The target was a bacterial HTH merR-type domain-containing protein: MQQYSIGEVANIAGIAISTLRYYDREGLFPNLDRSEGGTRKFTDTEIETLGIIECLKTSGLSIKEIKLFLDWCQEGNSSLQKRRNLFYERLEVVTKQMEELQKTLNTLRFKCWYYDTALAAGTEEVPKNLPPEEIPEDILAYQRSGCLNNSGHKHL

The starting design was an 84-residue minibinder: ESAADLFLRILRAVDDDDDDDDDADAAFDALIAGSSPQARFAYRYFRLRYRRERRENNITGDADKARLRRYLLRMFLRFLRKFQ

The binder lay against the target mainly through helix 3. Its F41, Y45 and L48 covered a largely hydrophobic patch formed by the target's Y4, I12, A13, I47, L50 and G51. Around it, binder R44 hydrogen-bonded to the backbone of target I12, and binder R52 formed a salt bridge with target E8. From helix 4, F79 rested on target E48, and F83 on target G51 and I52.

All structures and outcomes here were predicted by a model, and none was measured experimentally.

## Trial 1: positions 56 and 79

Mutating the binder from E to D at position 56 and F to L at position 79 gave a predicted gain. The shorter D56 gave up a hydrogen bond to target Q2, while L79 still rested on target E48. These contacts did not explain the gain. The variant became the current lead.

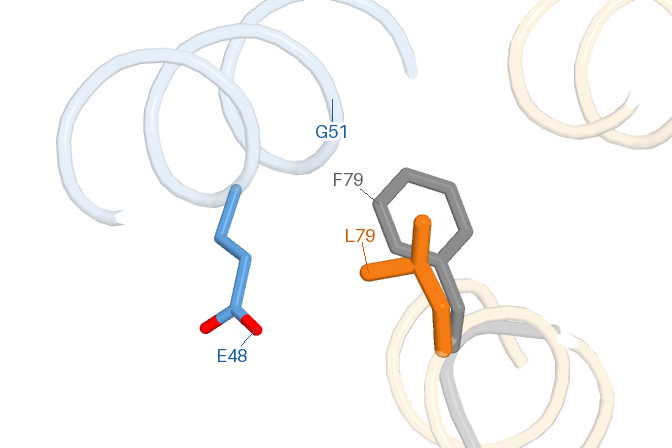
F to L at position 79 beside target E48 and G51, with the old side chain gray, the new one orange and target residues blue. Throughout, dashed lines are the polar contacts of just the one model drawn; the text goes by what most predictions agree on, which may be fewer bonds.

## Trial 2: positions 29, 52 and 83

D to N at position 29, R to H at 52 and F to L at 83 were together predicted to be beneficial. H52 still engaged target Y4 and the Q3 backbone, replacing the salt bridge to E8 with a hydrogen bond. L83 covered target G51 and I52 instead of G51 and C55, and N29 made no lasting contact. Smaller side chains may have fitted the interface edges better. All three mutations were carried into the current lead.

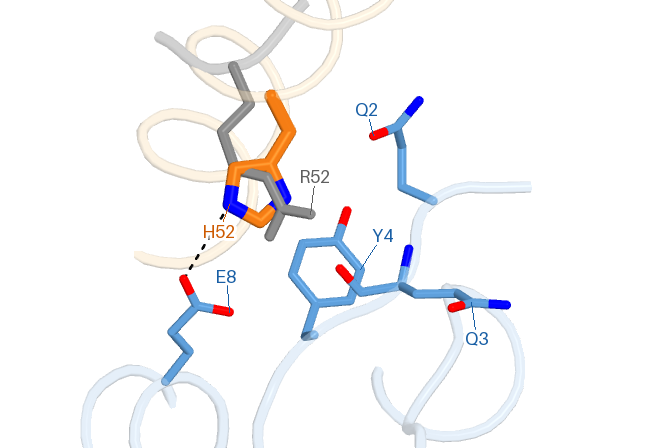
R to H at position 52, with target Q2, Q3, Y4 and E8.

## Trial 3: positions 71 and 75

Y to E at position 71 with M to K at 75 was predicted to be neutral. Neither position engaged the target before or after, which probably explained the tolerance for charge. The current lead stayed.

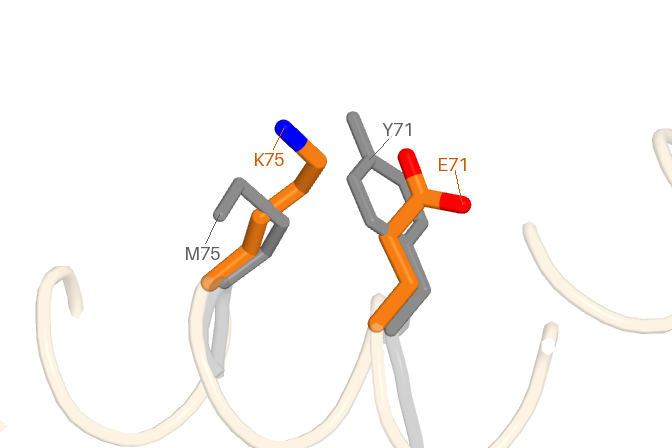
Y to E at position 71 and M to K at 75, with no target residue near enough to draw.

## Trial 4: positions 48 and 83

L to M at position 48 and L to Q at 83 brought a large predicted loss. M48 retained leucine's contacts with target Y4, E8 and I12, but Q83 let go of target G51 and I52. A polar amide plausibly suited that nonpolar surface poorly, though methionine could have contributed too.

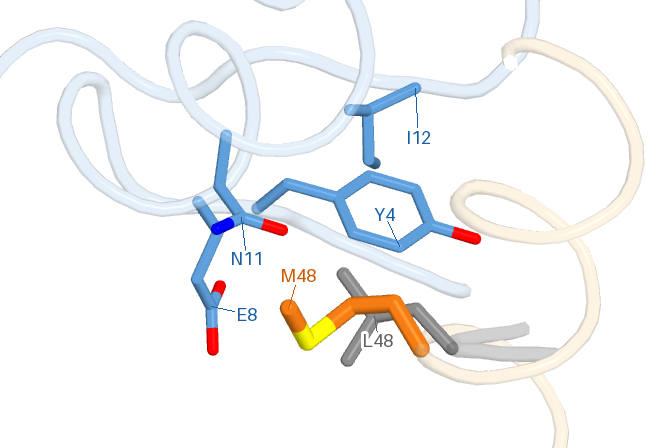
L to M at position 48, with target Y4, E8, N11 and I12.

## Trial 5: positions 25 and 79

With D to N at position 25 and L to F at 79, the prediction was essentially unchanged. Position 25 stayed off the interface, and F79 lay against target E48 as leucine had. Either hydrophobic side chain apparently served there.

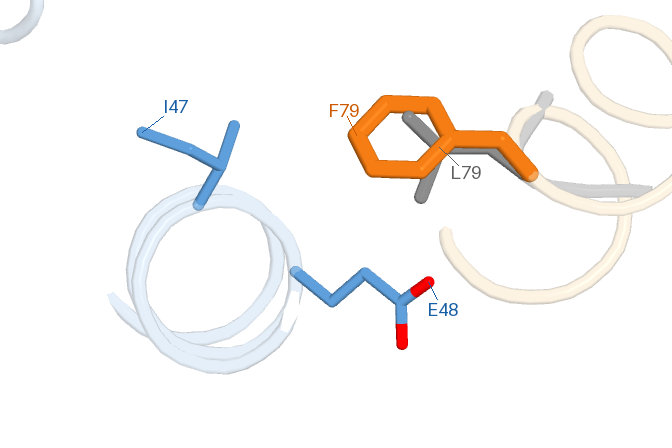
L to F at position 79, with target I47 and E48.

## Trial 6: positions 37 and 79

P to K at position 37 plus L to F at 79 was predicted to be neutral. K37 made a new salt bridge to target E54, and F79 kept the contact with target E48. An ion pair at the rim competes with water, so it may have added little.

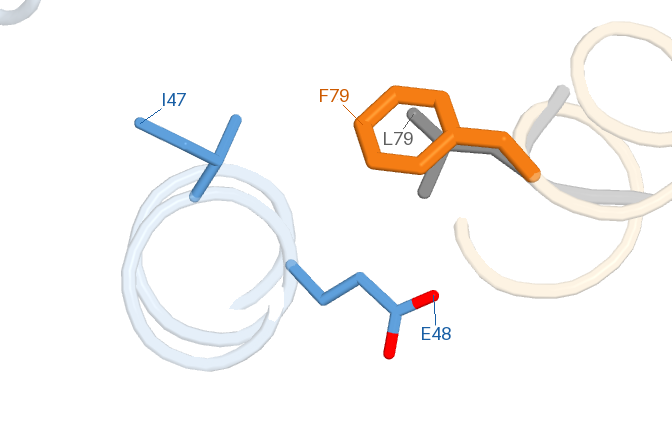
L to F at position 79 beside target I47 and E48.

## Trial 7: positions 45, 48 and 49

Y to L at position 45, L to N at 48 and R to L at 49 were predicted to be strongly deleterious. The binder shifted. Position 45 lost its hydrogen bond to target D44, N48 left target Y4 and E8, and L49 moved from target D44 onto Y4 and I12. Binder F41 also slipped off target I12, A13 and I47, suggesting that the original trio helped hold helix 3 in register.

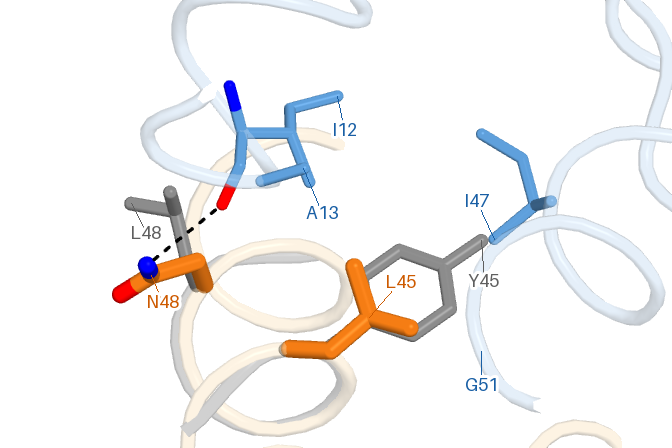
Y to L at position 45 and L to N at 48 near target I12, A13, I47 and G51, with the old binder laid onto the new pose.

## Trial 8: positions 48, 53 and 83

Combining L to H at position 48, E to K at 53 and L to A at 83 produced a large predicted loss. The binder could no longer be placed reliably. E53 had only contacted target Q2, so replacing two interface leucines with a polar ring and a methyl group seemed the likelier cause.

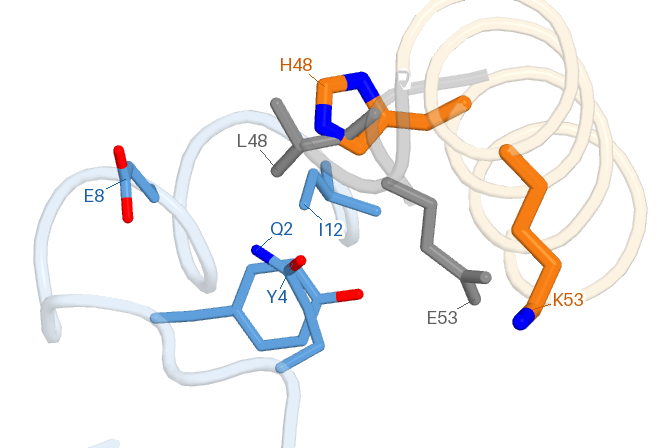
L to H at position 48 and E to K at 53, with target Q2, Y4, E8 and I12.

## Trial 9: positions 44, 79 and 83

R to E at position 44, L to Q at 79 and L to V at 83 were predicted to be very deleterious. No dependable binding mode emerged. Glutamate cannot donate a side-chain hydrogen bond as arginine could to the target I12 backbone, and both helix 4 contacts lost hydrophobic bulk. Any of these could have mattered.

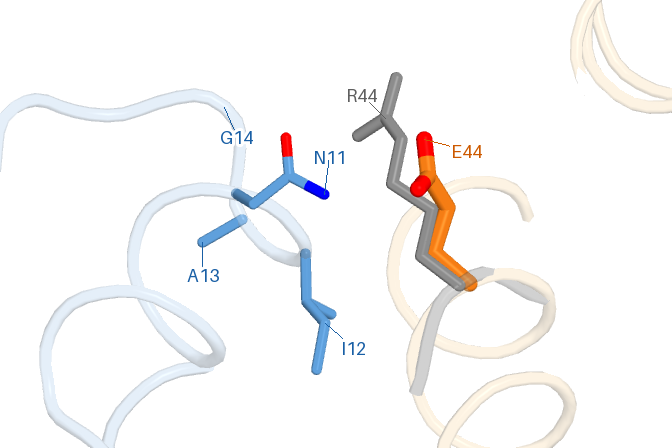
R to E at position 44, with target N11, I12, A13 and G14.

## Trial 10: positions 45, 49 and 79

Y to W at position 45, R to K at 49 and L to F at 79 made no clear predicted difference. W45 covered tyrosine's patch, reached target E48, and hydrogen-bonded to target Y4 instead of D44. K49 formed a salt bridge with target D44, and F79 stayed on target E48. Keeping aromatic and positive character apparently sufficed, but the current lead was retained.

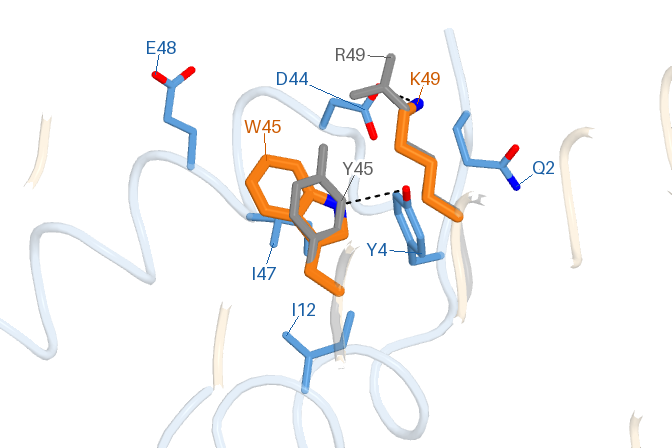
Y to W at position 45 and R to K at 49, with target Q2, Y4, I12, D44, I47 and E48.

## Trial 11: positions 29, 48 and 52

N to D at position 29, L to Y at 48 and H to R at 52 gave a large predicted loss. D29 was away from the target. Y48 added a hydrogen bond to target E8, and R52 restored the salt bridge there, but binder F41 and R44 lost their packing against target I12. The bulkier pair may have levered helix 3 off that residue.

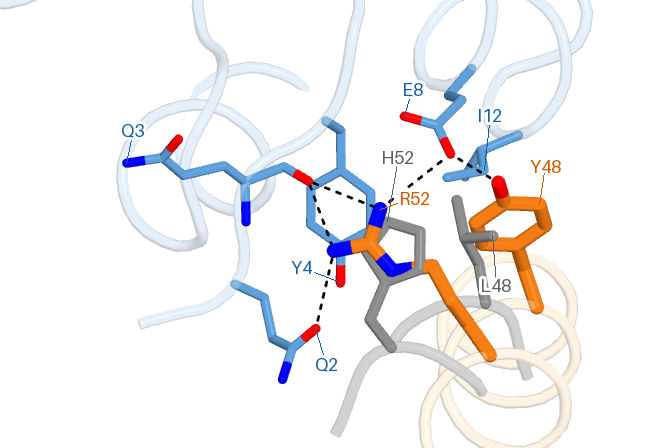
H to R at position 52 and L to Y at 48, with target Q2, Q3, Y4, E8 and I12.

## Trial 12: positions 41, 48 and 83

F to Y at position 41, L to V at 48 and L to F at 83 were predicted to be deleterious. Y41 kept phenylalanine's contacts and added hydrogen bonds to the backbone of target I47 and G51. V48 no longer reached target E8, while F83 extended to target C55. Burying a hydroxyl or shortening position 48 might have outweighed the new contacts.

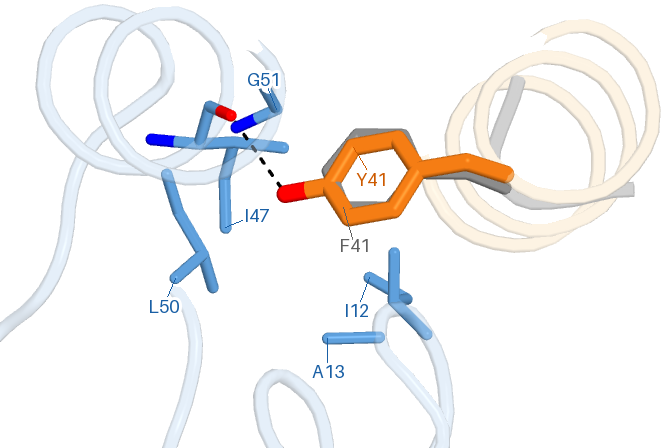
F to Y at position 41, with target I12, A13, I47, L50 and G51.

## Trial 13: positions 48 and 79

L to R at position 48 with L to V at 79 led to a large predicted loss. The binder's placement became uncertain. Although target E8 was nearby, a charge probably sat badly against target Y4 and I12, and valine offered less reach toward target E48.

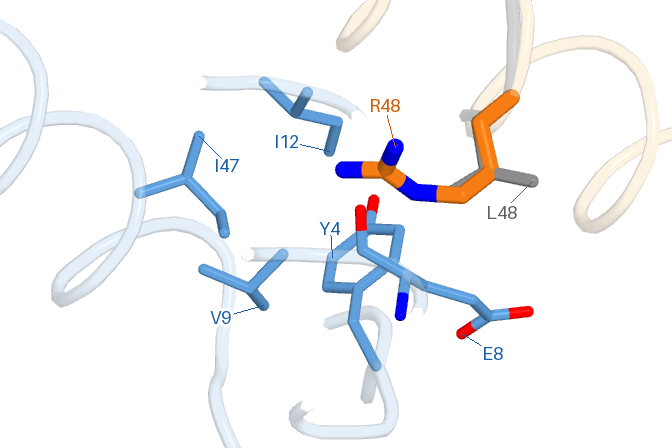
L to R at position 48, laid onto the earlier pose, with target Y4, E8, V9, I12 and I47.

## Trial 14: positions 48 and 53

L to F at position 48 and E to S at 53 were predicted to be highly deleterious. Again the model found no convincing pose. Phenylalanine is hydrophobic, so leucine's shape may also have mattered against target Y4 and I12, although the change beside target Q2 could not be excluded.

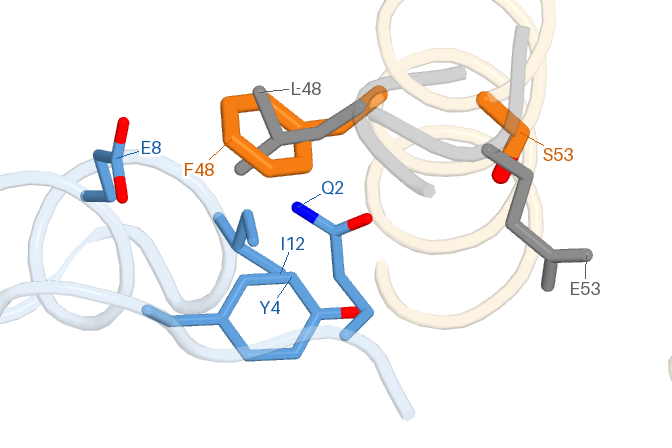
L to F at position 48 and E to S at 53, with target Q2, Y4, E8 and I12.

## Trial 15: positions 41, 52 and 83

For F to I at position 41, H to R at 52 and L to F at 83, the predicted loss was large. I41 lost target I12, I47 and G51, suggesting that a ring was needed to span the patch. R52 paired with target E8 but lost the bond to the Q3 backbone, and F83 traded target I52 for E48.

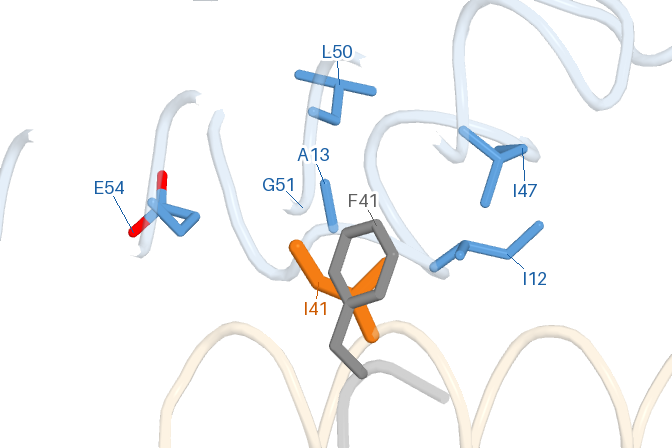
F to I at position 41, with target I12, A13, I47, L50, G51 and E54.

## Trial 16: positions 37 and 77

P to K at position 37 and L to E at 77 left the prediction about level. K37 only grazed target E54, and position 77 remained clear of the target, so the interface had little reason to change.

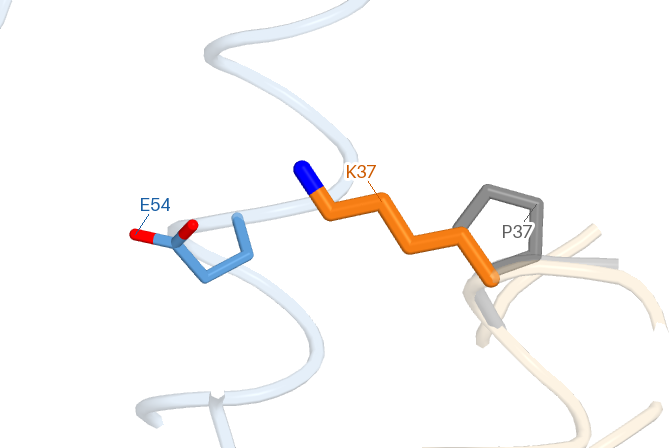
P to K at position 37 beside target E54.

## Trial 17: positions 48, 52 and 79

L to V at position 48, H to M at 52 and L to K at 79 caused a large predicted loss. No trustworthy complex resulted. Valine shortened a central contact, methionine lacked histidine's capacity to hydrogen-bond to target Q3 and E8, and lysine replaced a hydrophobic contact with target E48. Their effects could not be separated.

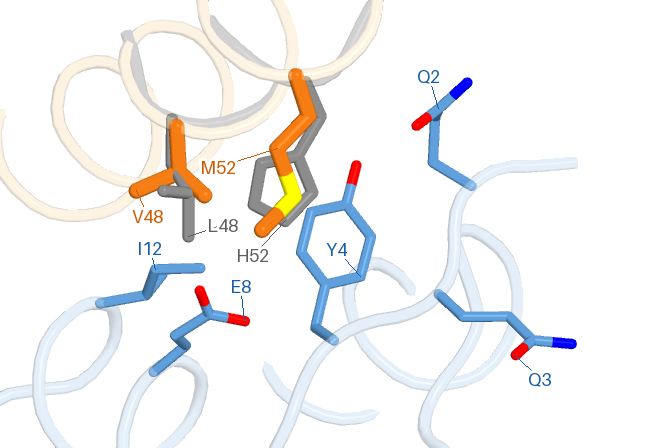
H to M at position 52 and L to V at 48, laid onto the earlier pose, with target Q2, Q3, Y4, E8 and I12.

## What this target wants

The best design came from trial 2 and carried the five mutations of the first two trials. It was a large predicted gain over the start, with a confidently modelled interface.

Its sequence was: ESAADLFLRILRAVDDDDDDDDDADAAFNALIAGSSPQARFAYRYFRLRYRHERRDNNITGDADKARLRRYLLRMFLRLLRKLQ

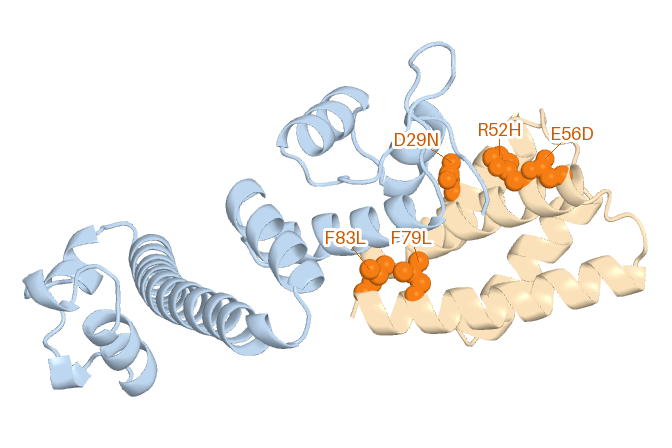
The final complex, with the target pale blue, the binder pale orange and side chains differing from the start as orange spheres.

The predictions favored a hydrophobic face on binder helix 3, centered on target I12 and I47: phenylalanine at 41, tyrosine or tryptophan at 45, and leucine at 48. Every variant replacing L48 fared worse, though each carried other mutations too.

Around that core, they favored keeping binder R44 at the target I12 backbone, arginine or lysine at 49 beside target D44, and histidine at 52 by target Q3, Y4 and E8. On helix 4, they favored leucine or phenylalanine at 79 against target E48, and leucine at 83 over target G51 and I52.

The predictions argued against polar or undersized replacements at these hydrophobic positions, and against extra bulk at 48. Added hydrogen bonds and salt bridges did not make up for disturbed packing, and mutations away from the interface appeared to change little.